# Antibody replacements against a Campylobacter concisus relaxase domain

The target is the relaxase/mobilization nuclease domain-containing protein from Campylobacter concisus.

Target sequence: MLVKFLRTYTGGGLGSINYLLNERKAAGTARVIKGDENLTRAIIKGITYKQKTCFGVLSFEEKYDFLTEEQKLKIIKDFERALLGEYMLERTNVLWVEHSDKDGRLELNFLIPKR

Starting antibody Fv, numbered sequentially along each chain: VH: DVQLQESGPSLVKPSQTLSLTCSVTGDSITNKHWSWIRKFPGNRLEYMGYVEYNGSTSYNPSLKSRISITRDTSKNQYYLDLNSVTTEDTATYYCANYRGDYWGQGTLVTVSA VL: DIVLTQSPATLSVTPGNSVSLSCRASQSVEQVLHWYQQKSHESPRLLIKFGNQLHSGIPSRFSGSGSGTDFTLSINSVETEDFGMYFCQQNVTSPSTFGGGTKLEIK

Every structure and effect on binding described here is computed rather than measured.

## Round 1: heavy-chain E52R

Heavy-chain E52 grazes target T68 and Q71. Can E52R be made without losing binding?

Result: No, predicted binding drops sharply, and the antibody has no reliable placement. Such faint contacts explain little, though the longer, oppositely charged arginine may fit poorly.

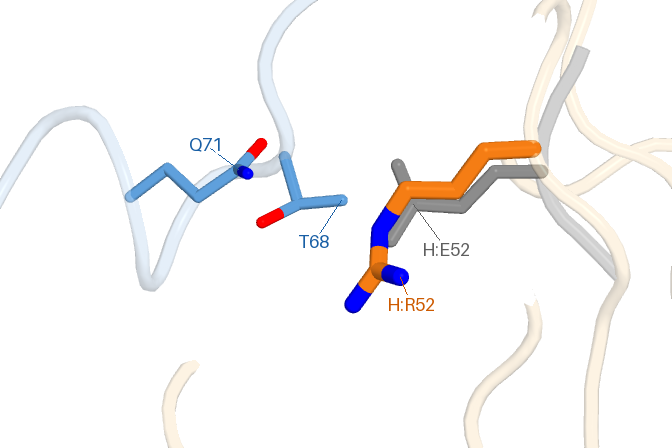
Heavy-chain E52R near target T68 and Q71, with the old side chain gray, the new one orange and target residues blue. Dashes in these pictures mark polar contacts in a single prediction; the description keeps to bonds found in a majority of the models.

## Round 2: heavy-chain H33W + R99V + light-chain Q53E

Heavy-chain H33 rests against target F66, and heavy-chain R99 against target D65, near the target's positive K72. Light-chain Q53 brushes target A30 and R31. True or false: this variant binds less tightly than the template, the best design so far?

Result: True, it is predicted to bind far less tightly. No dependable complex emerges, and the three effects cannot be separated.

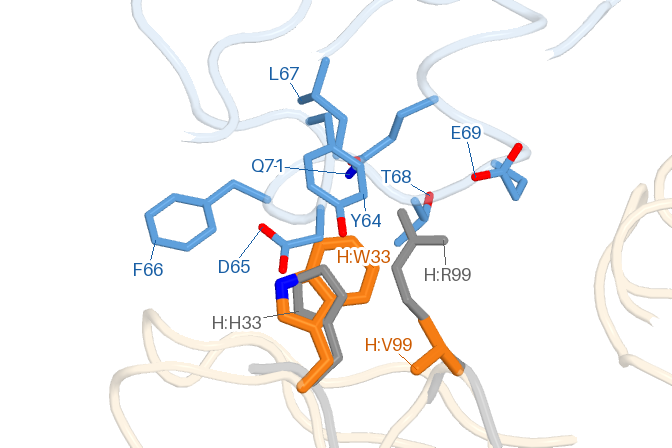
Heavy-chain H33W + R99V overlaid on the template's pose, near target D65 and F66.

## Round 3: heavy-chain R99L

Heavy-chain R99 lies against target D65, close to target K72. Would leucine alone make binding worse or better?

Result: Much worse, in the prediction, with no settled binding position. Losing a positive charge beside acidic target D65 may outweigh any relief of repulsion in this template.

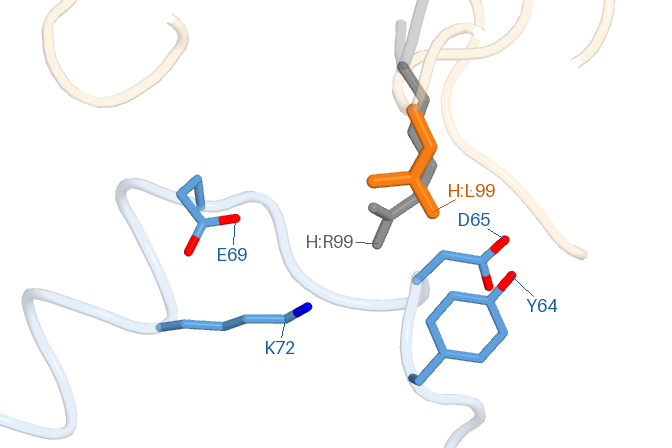
Heavy-chain R99L with target Y64, D65, E69 and K72.

## Round 4: heavy-chain H33Y + Y98P + light-chain E30Q

Heavy-chain H33 contacts target F66, while heavy-chain Y98 contacts target T68 and hydrogen-bonds to the target's E69 backbone. Light-chain E30 skims target I33, K34, G35 and L73. Keep, cut or indifferent?

Result: Cut; computed binding worsens greatly, leaving the pose uncertain. Proline removes the tyrosine side chain and constrains the loop, a plausible but unisolated cause.

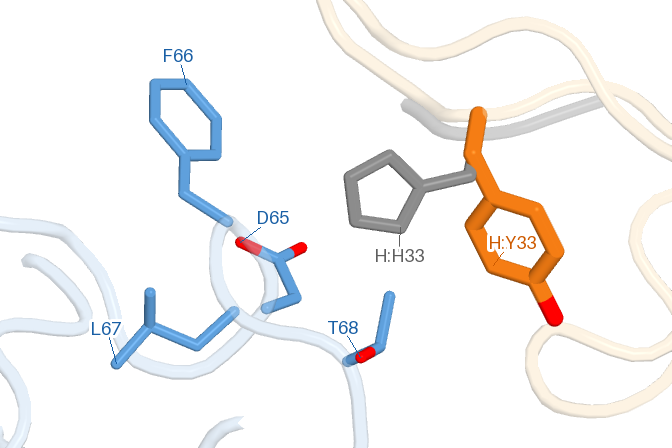
Heavy-chain H33Y overlaid on the template's pose, near target D65 through T68.

## Round 5: heavy-chain R99N + light-chain E30Y

Heavy-chain R99 meets target D65, and light-chain E30 lightly touches the target around K34 and L73. Can both be replaced without losing binding?

Result: No, binding is expected to fall steeply, and no trustworthy contacts emerge. As in round 3, losing the arginine may matter, although either replacement could contribute.

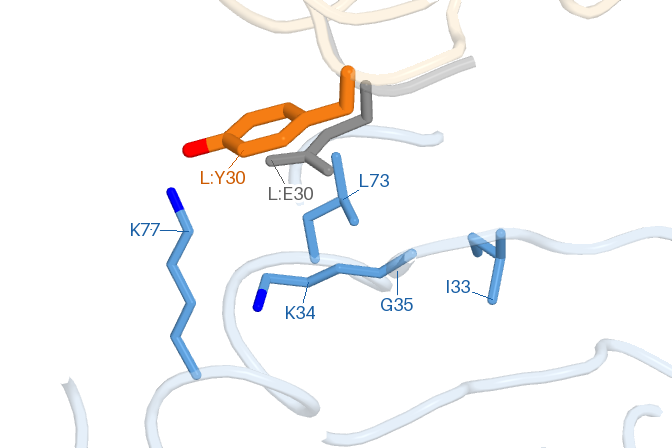
Light-chain E30Y overlaid on the template's pose, near target K34 and L73.

## Round 6: light-chain V32N + Q53I

Light-chain V32, in CDR-L1, sits against target E69, while light-chain Q53 grazes target A30 and R31. True or false: this variant binds less tightly than the template?

Result: False; it is predicted to bind more tightly and becomes the template. Light-chain N32 keeps the packing and adds a hydrogen bond to target E69. Light-chain I53 only brushes target R31, and light-chain Q31 now contacts target V32. An amide probably suits the glutamate better than valine does, but neither replacement is tested alone.

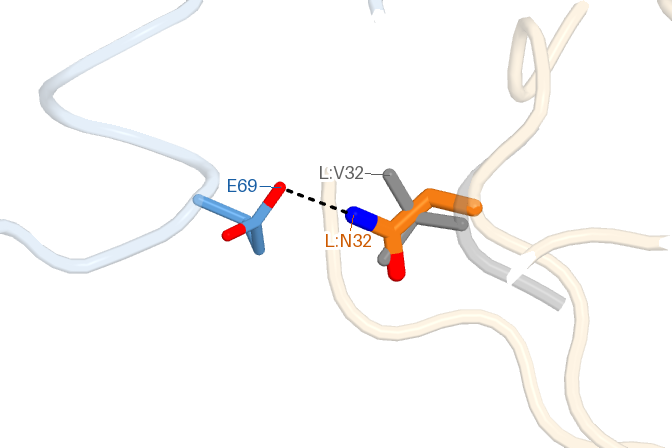
Light-chain V32N beside target E69.

## Round 7: heavy-chain H33N

Heavy-chain H33 rests on target F66 and now hydrogen-bonds to the target backbone at D65 and F66. Would asparagine make binding worse or better?

Result: Far worse, as modelled, with no reliable pose. The smaller amide may fail to supply packing and hydrogen bonds that this template depends on.

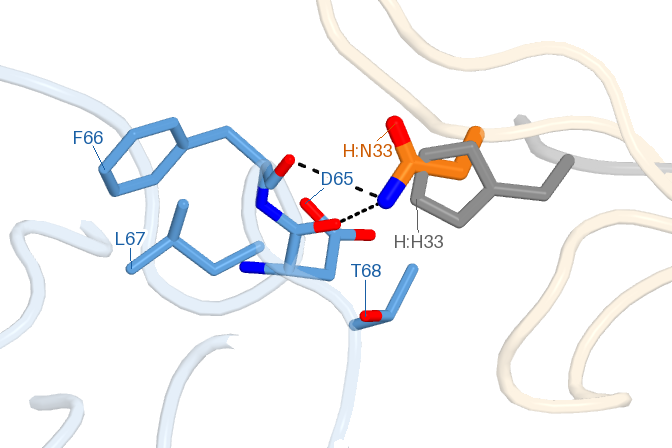
Heavy-chain H33N with target D65 through T68.

## Round 8: light-chain E30Y + N32T

Light-chain E30 contacts target K34 and hydrogen-bonds to the target's G35 backbone. Light-chain N32 hydrogen-bonds to target E69. Keep, cut or indifferent?

Result: Cut; predicted binding is much weaker, and the complex is uncertain. Threonine may be too short to reach the glutamate, though its effect is not isolated.

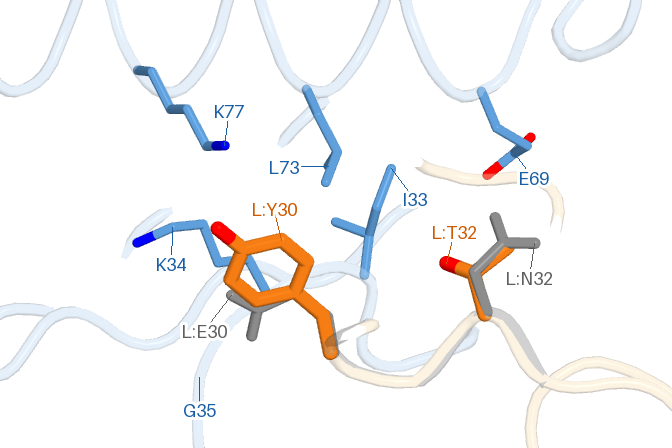
Light-chain E30Y + N32T overlaid on the template's pose, near target K34, G35 and E69.

## Round 9: heavy-chain H33F + Y98P + light-chain Q31E

Heavy-chain H33 and Y98 hydrogen-bond to the target backbone, at D65 and F66 and at E69 respectively. Light-chain Q31 touches target V32. Can all three change without losing binding?

Result: No, modelled binding drops sharply, with no convincing placement. Phenylalanine and proline side chains cannot hydrogen-bond, which may contribute, as may the added charge.

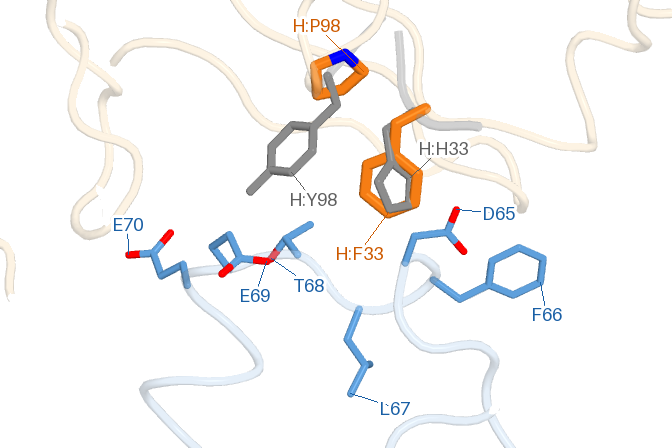
Heavy-chain H33F + Y98P overlaid on the template's pose, near target D65 through E70.

## Round 10: light-chain Q31H

Light-chain Q31 lies against V32 on a target strand. True or false: the histidine variant binds less tightly than the template?

Result: False; predicted binding is tighter, and this becomes the template. Light-chain H31 contacts target V32 and I33 and hydrogen-bonds to the target's G35 backbone. Target E69 gains packing from light-chain V92 but loses its hydrogen bond to light-chain N32. Histidine probably suits this strand by combining a flat ring with polar nitrogens.

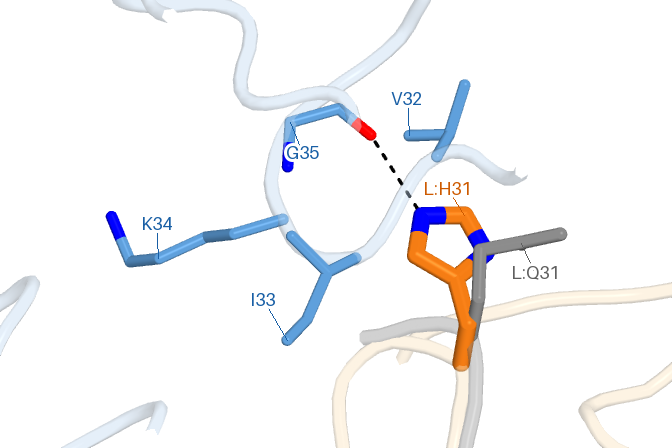
Light-chain Q31H with target V32 through G35.

## Round 11: heavy-chain Y98E + R99N + light-chain E30Y

Heavy-chain Y98 holds target T68 and E69, heavy-chain R99 now forms salt bridges with target D65 and E69, and light-chain E30 contacts target K34. Would these replacements make binding worse or better?

Result: Much worse, by prediction, with no dependable pose. Making CDR-H3 more negative beside an acidic surface is a likely contributor.

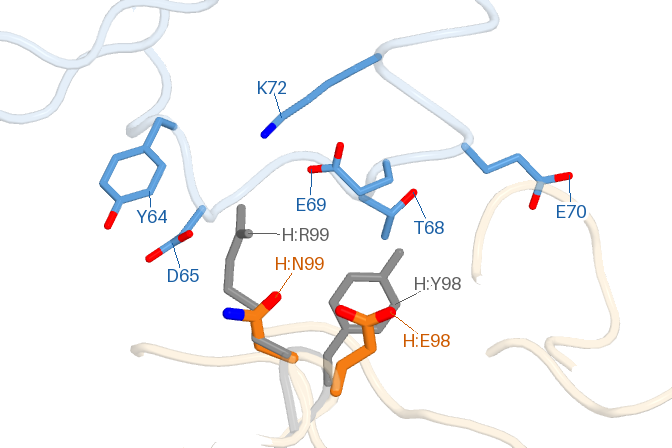
Heavy-chain Y98E + R99N overlaid on the template's pose, near target D65, T68 and E69.

## Round 12: heavy-chain E52R + light-chain V92K

Heavy-chain E52 now hydrogen-bonds to target Q71, and light-chain V92 lies against target E69 and L73. Keep, cut or indifferent?

Result: Cut; computed binding falls steeply, and no placement is reliable. Heavy-chain E52R does similar damage alone in round 1, so the lysine need not be responsible.

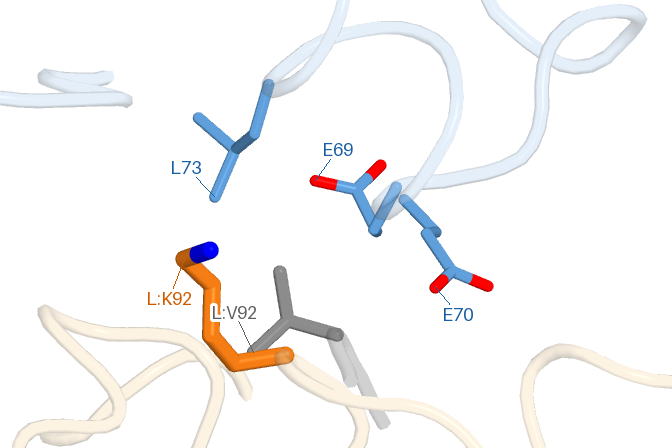
Light-chain V92K overlaid on the template's pose, near target E69, E70 and L73.

## Round 13: heavy-chain H33N + E52R + light-chain V92K

Heavy-chain H33 engages target D65 and F66, heavy-chain E52 target Q71, and light-chain V92 target E69 and L73. Can this set be replaced without losing binding?

Result: No, a large loss is predicted, with the pose unresolved. Each heavy-chain replacement is harmful alone in an earlier template, so either may suffice.

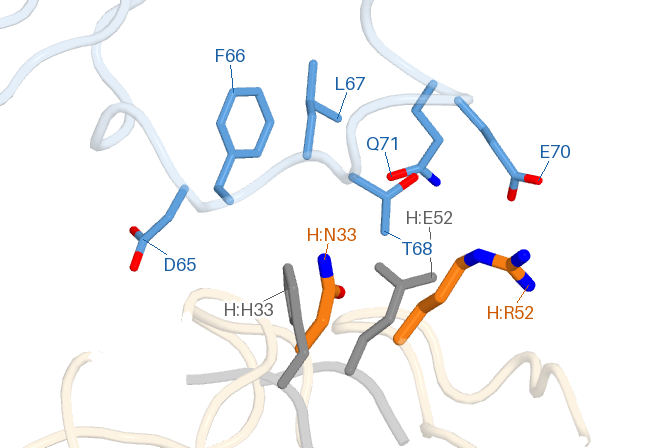
Heavy-chain H33N + E52R with target F66, T68 and Q71.

## Round 14: light-chain E30Y + V92K + S96H

Light-chain E30 contacts target K34, and light-chain V92 contacts target E69 and L73. Light-chain S96, in CDR-L3, has no consistent target partner. True or false: this variant binds less tightly than the template?

Result: False; it is predicted to bind more tightly and becomes the template. Light-chain H96 packs against and hydrogen-bonds to target E70. Light-chain Y30 rests on target K34 and L73, while light-chain K92 only skims target E70 and L73. Heavy-chain H33 and E52 gain packing against target T68, and heavy-chain Y98 gains a hydrogen bond to target E70.

Histidine may reach a glutamate that serine cannot, and tyrosine may suit the nonpolar parts of lysine and leucine. Only S96H is absent from earlier losing combinations, but those carry other replacements too, so credit remains unassigned.

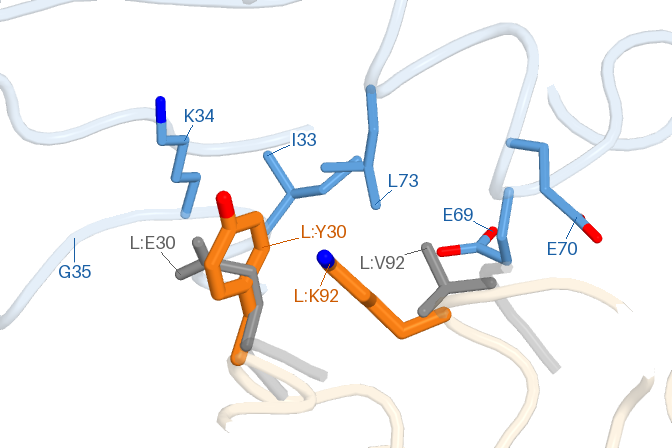
Light-chain E30Y + V92K with target K34, E70 and L73.

## Round 15: heavy-chain R99L + light-chain S94K

Heavy-chain R99 now rests on target Y64, still near target K72. Light-chain S94 hydrogen-bonds to target E70. Would this pair make binding worse or better?

Result: Neither; predicted binding is similar, and the template stays. Heavy-chain L99 grazes target Y64 and D65, light-chain K94 trades the hydrogen bond for packing on target E70, and light-chain N32 loses packing on target E69. The contrast with round 3 suggests less reliance on the arginine, although the lysine could be compensating.

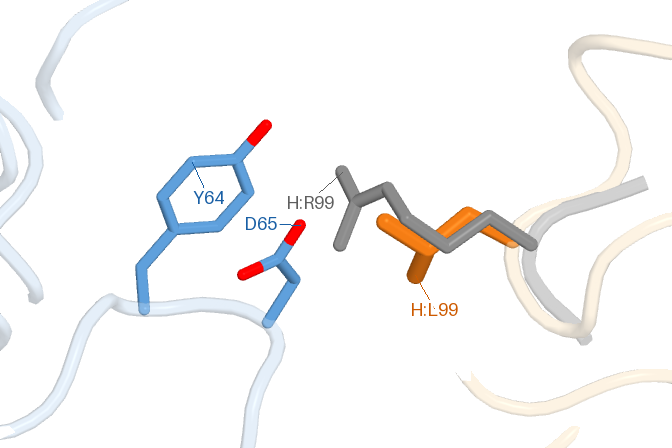
Heavy-chain R99L with target Y64 and D65.

## Round 16: heavy-chain R99K

Heavy-chain R99 touches target Y64 near target K72, and lysine carries the same charge. Keep, cut or indifferent?

Result: Indifferent; modelled binding is about level, and the template stays. Heavy-chain K99 forms a salt bridge with target D65, perhaps offsetting the lost packing.

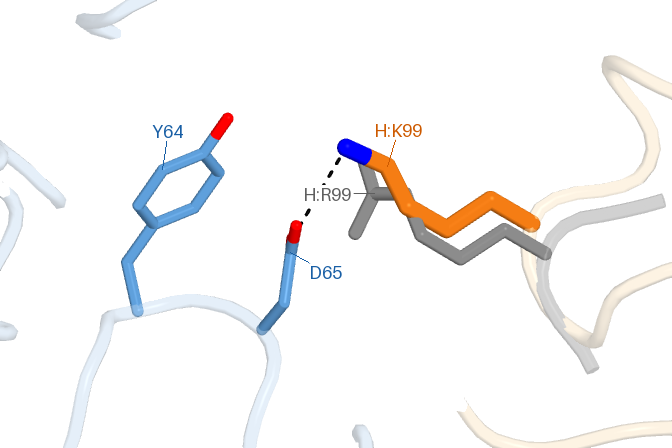
Heavy-chain R99K with target Y64 and D65.

## Round 17: heavy-chain H33N

Heavy-chain H33 contacts target F66 and T68 and hydrogen-bonds to the target's D65 backbone. Can asparagine go into this template without losing binding?

Result: Yes, binding is expected to hold roughly steady, though the template stays. Heavy-chain N33 hydrogen-bonds to the target's F66 backbone. Light-chain contacts gained since round 7 may make the histidine's packing dispensable.

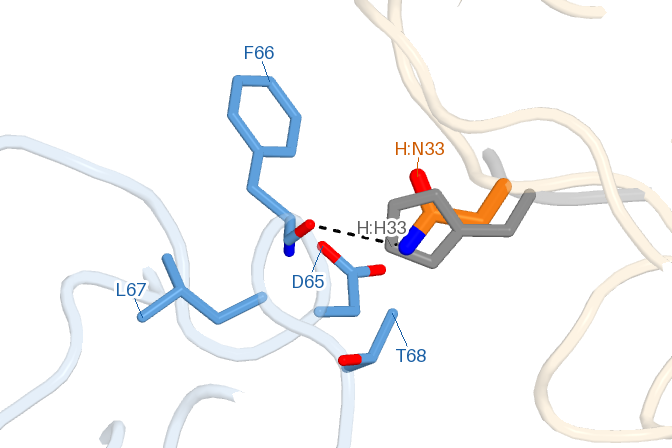
Heavy-chain H33N beside target D65, F66 and T68.

## Round 18: heavy-chain N31S

Heavy-chain N31 brushes target F66. True or false: the serine variant binds less tightly than the template?

Result: False; predicted binding is roughly equal, and the template stays. Serine touches target F66 just as lightly, suggesting a peripheral position.

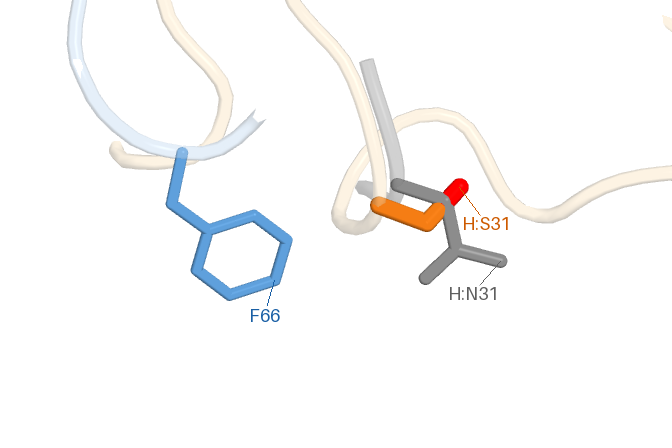
Heavy-chain N31S beside target F66.

## The overall best design

The round 14 design is best, carrying light-chain E30Y + Q31H + V32N + Q53I + V92K + S96H with the original heavy chain. Its predicted binding is far better than at the start, with moderate confidence in the modelled interface.

Final sequence: VH: DVQLQESGPSLVKPSQTLSLTCSVTGDSITNKHWSWIRKFPGNRLEYMGYVEYNGSTSYNPSLKSRISITRDTSKNQYYLDLNSVTTEDTATYYCANYRGDYWGQGTLVTVSA VL: DIVLTQSPATLSVTPGNSVSLSCRASQSVYHNLHWYQQKSHESPRLLIKFGNILHSGIPSRFSGSGSGTDFTLSINSVETEDFGMYFCQQNKTSPHTFGGGTKLEIK

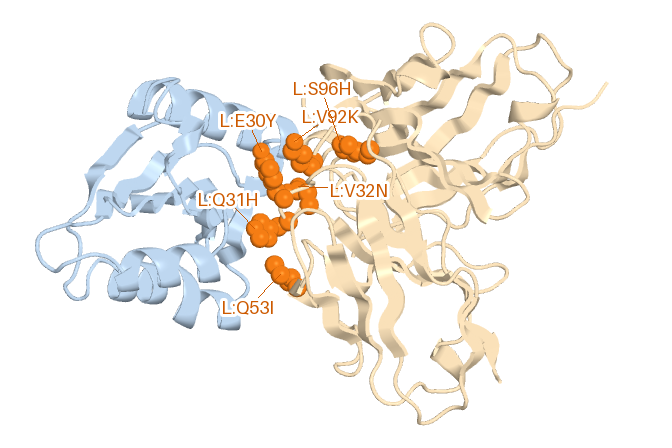
The final complex, with the target pale blue, the antibody pale orange and the replaced side chains as orange spheres.

## What this target wants

The predictions favor hydrogen-bond donors around the target's acidic helix: light-chain N32 at target E69, and light-chain S94 and H96 with heavy-chain Y98 at target E70. Heavy-chain E52 adds a hydrogen bond to target Q71.

They also favor rings on either side. Light-chain H31 and Y30 cover the target's V32 to G35 stretch and L73, and light-chain F50 meets target R31 and E69. Heavy-chain H33, Y50, Y53 and Y98 cover target F66 and T68. Of the retained replacements, only light-chain Q31H shows a predicted benefit alone.

The predictions argue against arginine at heavy-chain 52 and, from combinations only, proline or glutamate at heavy-chain 98. They favor keeping heavy-chain H33 and R99 until the light chain is well engaged, since both tolerate replacement only in the last template.